# Mutating a nanobody against a universal stress protein

The target is a universal stress protein from Chloroflexota: MYRHIMVPLDGSKLAECVLPHAAVLAKVAEKITFTRVTTPFRLYEGIETRIHDEMRRKLESDESEAARRYLDDIMARQNYYSIPVHSVVLFGKVTEQLVDFAEKNGVDLIVMATHGRSGVSRFAWGSVADRLLRTSRVPVLMVRSEGCSV

The starting nanobody, numbered sequentially along its chain: QVQLQESGGGLVQAGGSLRLSCAASGHTFRIGYMGWFRQAPGKEREFVGAINFLTDKTSYADSVKDRFTISRDNAKNTVYLEMNNLKPEDTAVYYCAASLRVDIPLRSPDTVDYWGQGTQVTVSS

The two are predicted to dock like this:
């Protein structure tokens, strides 16, 4: 029995291949949290900071709101759970935010797909998972997204 | 859909104590916050306090800090508001509130997804 399962998503259909597996694992967990990490925009250095700060804040706000809508849509399509289910938008560097969330919230299993947003690299989430394994004691369950039709 | 039912309101003397309960039913598995707002006659509904269902962290309005305590019973999906050292200005209709997003603080009426019907608390001098 897991106390808290974390399921990182990145907005891509490839990462969503984890969802059927998360639904089964929810039956042996006390709670589950879906996460979406948004990252800071890096604007060109040397351009007028006031205008770029307003643009950057707007872009980051829009991305955060889109991430919230994405998780709401994911949650609306899930089957009924008999346990608490949460969704959280995090902001920052992906691995750092996932490690911080896991440590602060007593996560004892992370379930994530092998591929994510980039789609170009088979190890987009794999490099995150490798970093998590090196910096955390939390078990990571990797779900192969290749051949998944979502 | 989530339904919220308050109980425990009533008349109490200044300096006294009262405990409100809010039971949640329906699709409660997605609740991110529960908390309390209050509305005195002729005033807007104001935040009292809330508890985050992921972290169990509580927050309170400054006017009730150190006098009011929020707790919950996870098994019963019930949140309590323990009110101590009550003052006449605490007289209001107290509303239970719930929201679905655990990463958006329950702080203003705009963030509330579900309201209870309210329970009257009257503090006499």
């Amino acid at each position: 029995m897991y106390r808290h399962i974390m399921v990182p998503l990145d907005g891509s259909k490839l990462a969503e291949c984890v969802l059927p597996h998360a639904a089964v694992l929810a039956k042996v967990a006390e709670k589950i949290t879906f996460t979406r990490v948004t990252t800071p925009f890096r604007l060109y250095e040397g351009i007028e900071t006031r205008i770029h700060d307003e643009m950057r804040r707007k872009l980051e706000s829009d991305e955060s709101e889109a991430a919230r809508r994405y998780l709401d849509d994911i949650m609306a399509r899930q089957n009924y759970y008999s346990i608490p289910v949460h969704s959280v938008v995090l902001f920052g560097k992906v691995t750092e935010q996932l490690v911080d969330f896991a440590e602060k919230n007593g996560v004892d299993l992370i379930v994530m797909a092998t591929h994510g947003r980039s789609g170009v690299s088979r190890f987009a989430w794999g490099s995150v998972a490798d970093r998590l394994l090196r910096t955390s004691r939390v078990p990571v369950l990797m779900v192969r997204s290749e051949g998944c039709s979502v | 859909q989530v339904q919220l039912q308050e109980s425990g309101g009533g008349l109490v003397q200044a300096g006294g104590s009262l405990r409100l309960s809010c039971a949640a039913s329906g699709h409660t598995f997605r609740i991110g916050y529960m908390g309390w707002f209050r509305q005195a006659p002729g005033k807007e509904r104001e935040f009292v306090g809330a508890i985050n269902f992921l972290t169990d962290k509580t927050s309170y309005a400054d006017s009730v800090k150190d006098r009011f305590t929020i707790s919950r019973d996870n098994a019963k999906n019930t949140v309590y508001l323990e009110m101590n050292n009550l003052k006449p200005e605490d007289t209001a209709v107290y509303y239970c509130a719930a929201s679905l997003r655990v990463d958006i603080p329950l702080r203003s009426p705009d963030t509330v997804d579900y309201w209870g019907q309210g329970t009257q608390v009257t503090v006499s001098s």

All structures and binding effects here are model predictions, and experiments might show something different.

## The three CDR loops

The first mutant is F29Y/R30S, and its predicted binding drops sharply against the starting design, our initial template. In the binder's CDR1, Phe29 rests against target Val85, their backbones joined by a hydrogen bond, while Arg30 leans on target Met75. The mutant cannot be placed reliably on the target. The added hydroxyl or the shortened side chain could be responsible, and neither is kept.

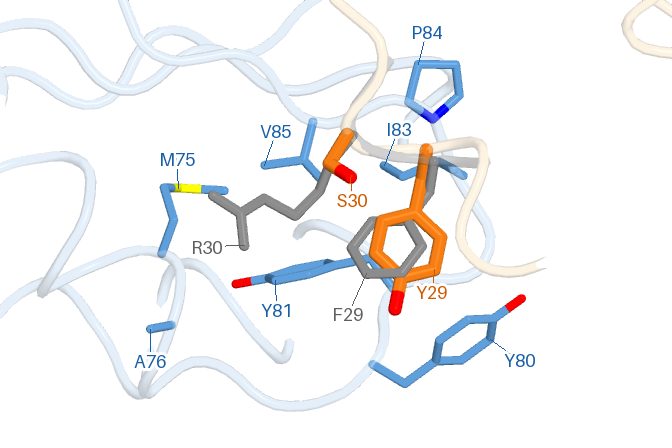
F29Y/R30S overlaid on the earlier pose near target Met75, Tyr81 and Val85, with old side chains gray, new ones orange and target residues blue. Dashes in these pictures mark polar contacts in a single prediction; the text follows the consensus of the predictions, so the two can differ.

The L54I/D103N/I104Y mutant will presumably bind far more weakly than the template. In CDR2, Leu54 lies against target His86 and Phe101 and forms a backbone hydrogen bond to Lys31. In CDR3, Asp103 touches target Val88 and hydrogen-bonds to the Val89 backbone, while Ile104 meets target Arg68. With all three altered in shape or charge, no convincing binding arrangement emerges.

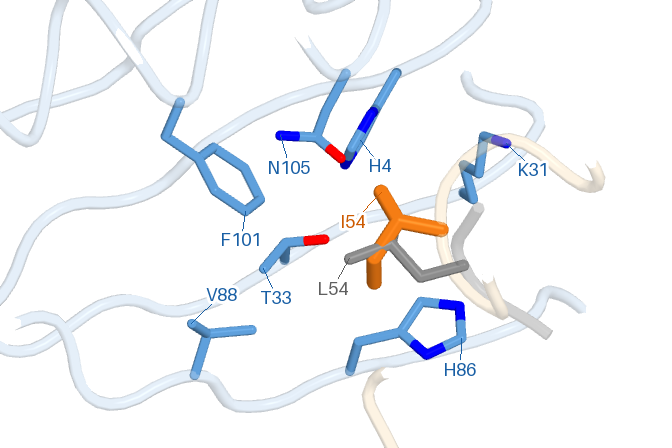
L54I beside target Lys31, His86 and Phe101.

Next the binder is altered by I31Y/F53I/T55P, and its modelled grip loosens greatly. Ile31 and Phe53 only graze target His86, and Thr55 brushes target Asn105, yet the mutant's position becomes uncertain. Such light contacts hardly explain the loss. A bulky tyrosine or a backbone-restricting proline may instead reshape the loops.

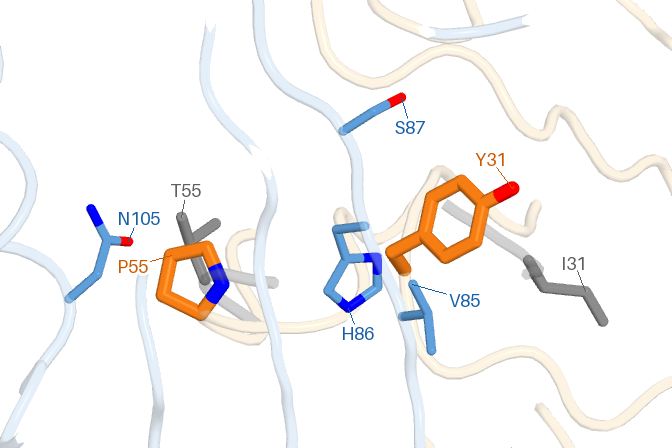
I31Y and T55P overlaid on the earlier pose near target His86 and Asn105.

## CDR3 positions 100 and 111

Carrying L100K, the binder improves in predicted binding. Neither leucine nor lysine makes a lasting target contact here, and binder Arg30 actually loses its packing against target Met75, so the contacts do not explain the gain. A charged side chain may simply suit this part of the loop. The mutant becomes the template.

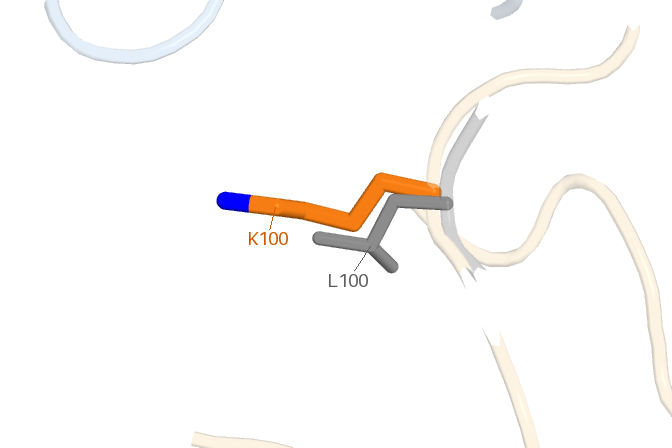
L100K, with no target residue near enough to draw.

With T111G, binding holds about steady in the model. Neither threonine nor glycine engages the target consistently, so removing the side chain probably costs the interface little. The template keeps Thr111.

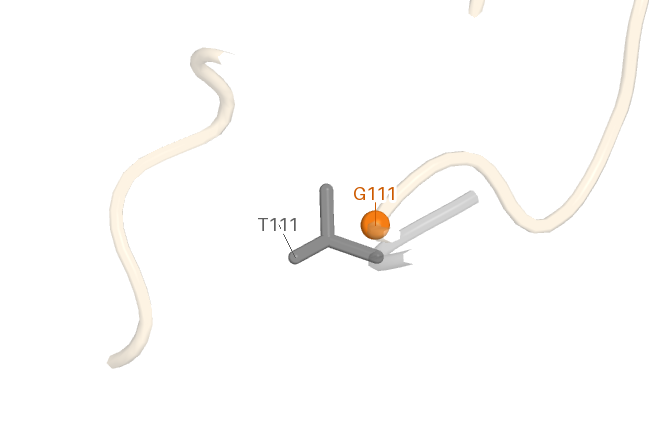
T111G, with no target residue within drawing range.

## The strand around His86 and the helix around Arg68

The R30K/L54W/D103E mutant is expected to bind much more weakly than the template. Binder Arg30 now hydrogen-bonds to the backbone of target Met75, while Leu54 and Asp103 hold their contacts along the target's strands. The mutant finds no dependable placement. Lysine and glutamate preserve charge but change reach, and tryptophan is far larger than leucine, so any of them might spoil the fit.

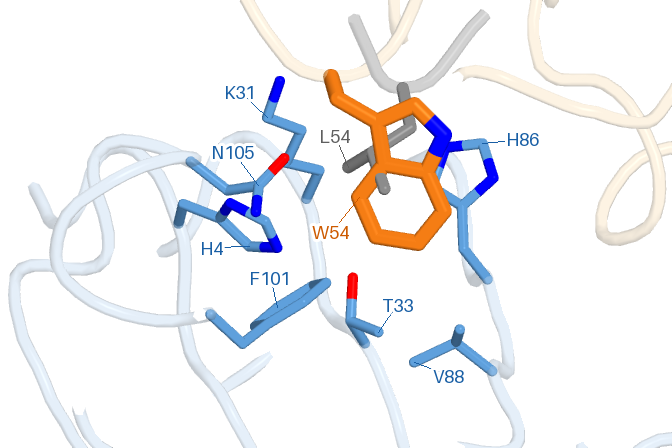
L54W among target Lys31, His86, Phe101 and Asn105.

Altering the binder by L54Y/V102N/I104E greatly loosens its computed hold. Leu54 and Val102 both sit against target His86, and Ile104 against target Arg68. All three become more polar, and the model can no longer settle on a pose. Glutamate might seem a natural partner for arginine, but any attraction fails to rescue this combination, perhaps because too much nonpolar packing is lost.

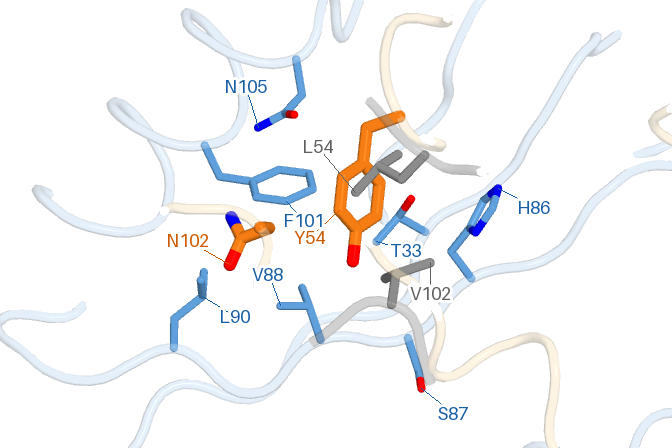
L54Y and V102N near target His86, Val88 and Phe101.

Carrying F29V/R101I/I104L, the binder is severely impaired in predicted binding. In this template, Phe29 touches target Tyr80 and Tyr81 as well as Val85. Binder Arg101 forms a salt bridge with target Asp72, and it lies along target Arg68 and hydrogen-bonds to its backbone, despite their like charges. Isoleucine can make neither polar interaction, valine is smaller than phenylalanine, and Leu104 presents a new shape to Arg68. The mutant's placement is too uncertain to show which matters most.

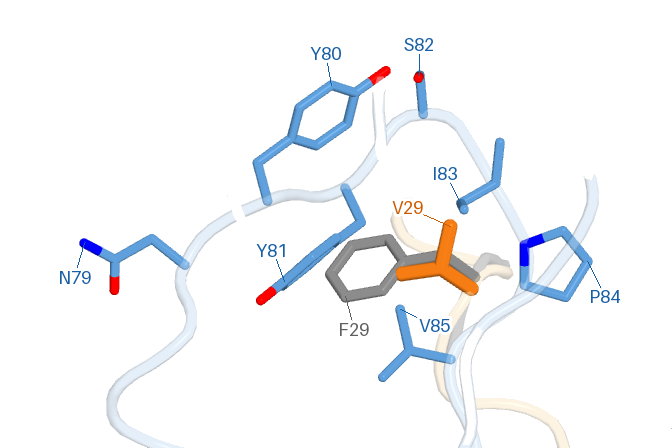
F29V overlaid on the earlier pose beside target Tyr80, Tyr81 and Val85.

## CDR1 and its neighbors across the interface

With R30L alone, modelled binding falls steeply. Leucine trades arginine's hydrogen bond to the target Met75 backbone for nonpolar contact with that residue, and binder Phe29 picks up a contact with target Gln78. In this template, the new packing apparently does not make up for the lost bond, and the mutation is set aside.

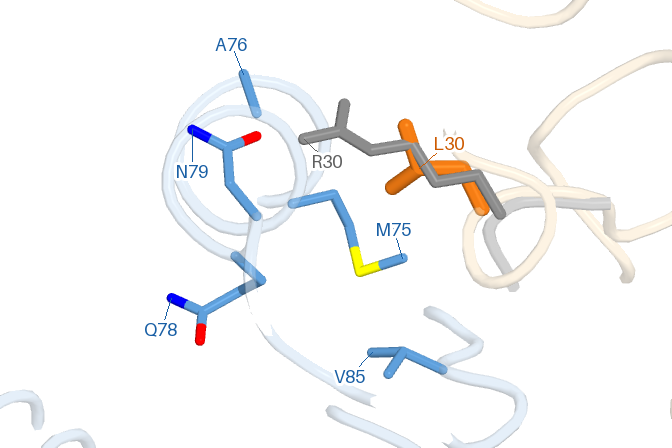
R30L near target Met75 and Gln78.

The G32V mutant will presumably bind far less well than the template. Gly32 just brushes target His86, whereas Val32 grazes target Val88, with the nanobody docked differently. Glycine takes little room and permits backbone angles that valine disfavors, and either property could be needed for the template's pose.

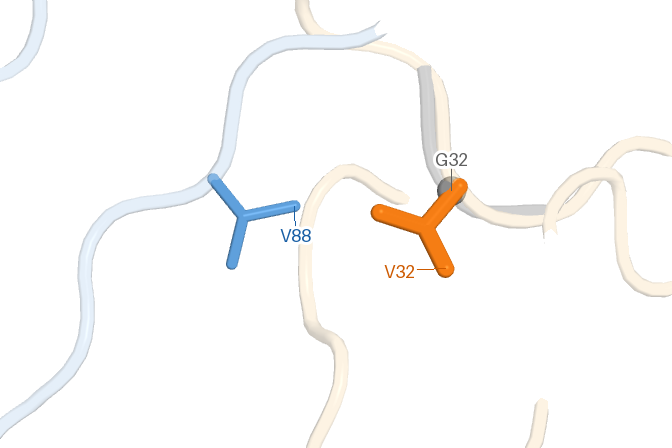
G32V beside target Val88, with the old binder overlaid on the new pose.

The binder is then altered by F29N/R30L/R101Y, which tightens its predicted grip and gives a new template. Asn29 gives up the aromatic packing but keeps the backbone hydrogen bond with target Val85, and Leu30 only lightly touches target Met75 and Val85. Tyr101 lies against target Arg68 and Asp72 and hydrogen-bonds to Asp72. Binder Asp103 also gains a salt bridge with Arg68.

A plausible reading is that tyrosine still serves Asp72 while removing a positive charge beside Arg68, although no mutant isolates its effect. Notice also that R30L, so costly alone, is accommodated here: a mutation's effect depends on the residues around it.

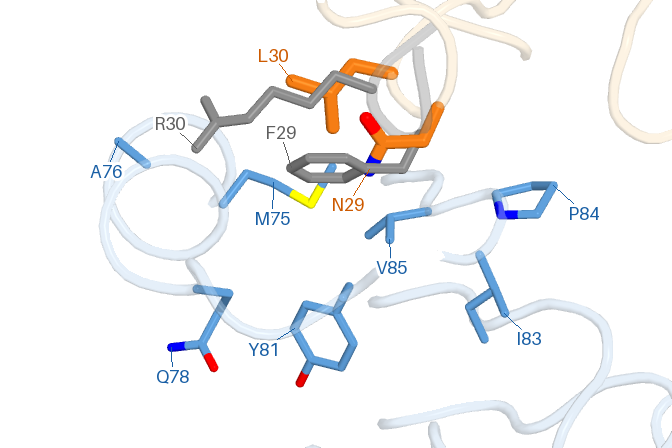
F29N and R30L near target Met75, Tyr81 and Val85.

Carrying L30M/I31L/V102I, the binder is predicted to bind less well than the new template. Met30 makes fuller contact with target Met75, Leu31 skims target His86 as isoleucine did, and position 102 shifts its packing from His86 to target Val88. Losing that His86 contact may be the cost, though the three effects cannot be separated.

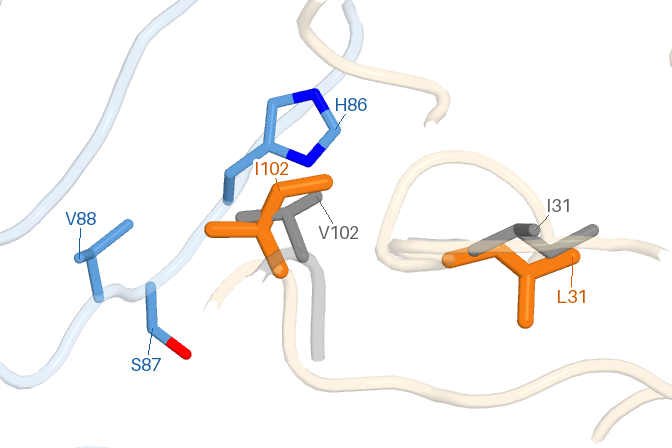
V102I and I31L along target His86, Ser87 and Val88.

With N29M, binding drops in the model. Methionine retains the same backbone hydrogen bond with target Val85, so the contacts offer no explanation. The shorter, polar asparagine may fit this version of CDR1 better, and it stays.

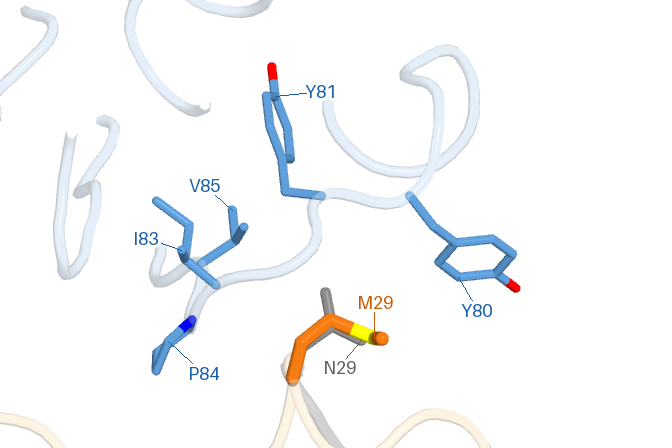
N29M near target Tyr80, Tyr81 and Val85.

## CDR3 positions 111 to 113 and 103

The T111G/V112A/D113S mutant is expected to bind about as well as the template. None of these positions makes sustained target contact before or after, which probably explains why smaller side chains are tolerated. The template is unchanged.

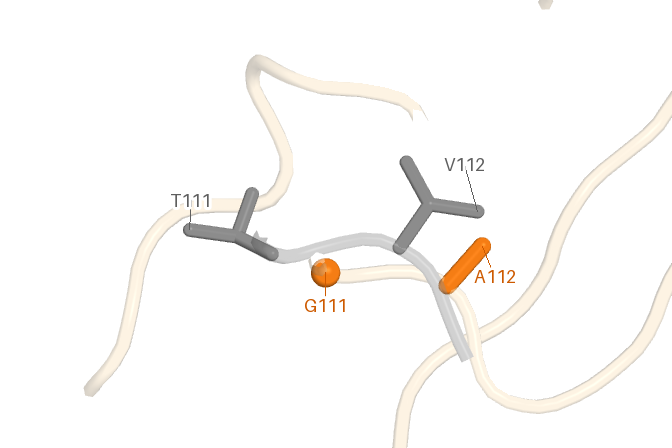
T111G and V112A, with no target residue close enough to show.

Altering the binder by D103R loosens its modelled grip drastically. Asp103 pairs with target Arg68, touches Val88 and hydrogen-bonds to the Val89 backbone. Arginine puts a long, positive side chain in its place, and no reliable pose remains. Charge repulsion and crowding are both likely contributors.

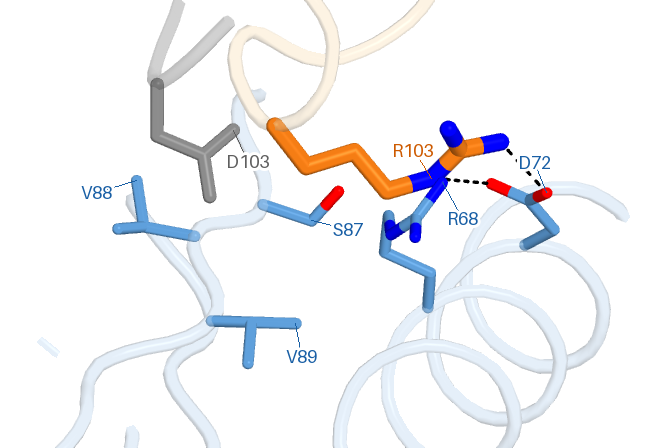
D103R near target Arg68, Asp72, Val88 and Val89.

## What this target wants from a binder

The best design carries F29N/R30L/L100K/R101Y. It has a confidently modelled interface and is predicted to bind far better than the starting nanobody.

Its sequence is: QVQLQESGGGLVQAGGSLRLSCAASGHTNLIGYMGWFRQAPGKEREFVGAINFLTDKTSYADSVKDRFTISRDNAKNTVYLEMNNLKPEDTAVYYCAASKYVDIPLRSPDTVDYWGQGTQVTVSS

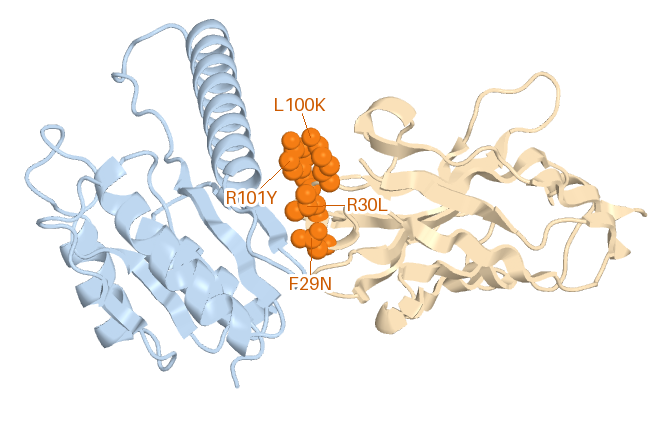
The final complex, with the target pale blue, the binder pale orange and side chains that differ from the start as orange spheres.

The predictions favor a CDR3 that complements target Arg68 and Asp72: a neutral, hydrogen-bonding aromatic at binder position 101, a short acid at 103 and a nonpolar isoleucine at 104. Asp103 has the clearest support, since reversing its charge alone is very costly.

Along the target's strands, the favored binder has a compact Val102 against His86, and an aliphatic Leu54 against Lys31, His86, Phe101 and Asn105. Every mutant replacing Leu54 or Ile104 fares much worse, though always with other mutations present. In CDR1, position 29 supplies a backbone hydrogen bond to target Val85, with asparagine preferred over methionine. Away from the contacts, lysine is favored over leucine at 100, and positions 111 to 113 tolerate smaller residues.

The predictions argue against a positive charge at 103, added bulk at Gly32, and introducing Leu30 without its accompanying mutations.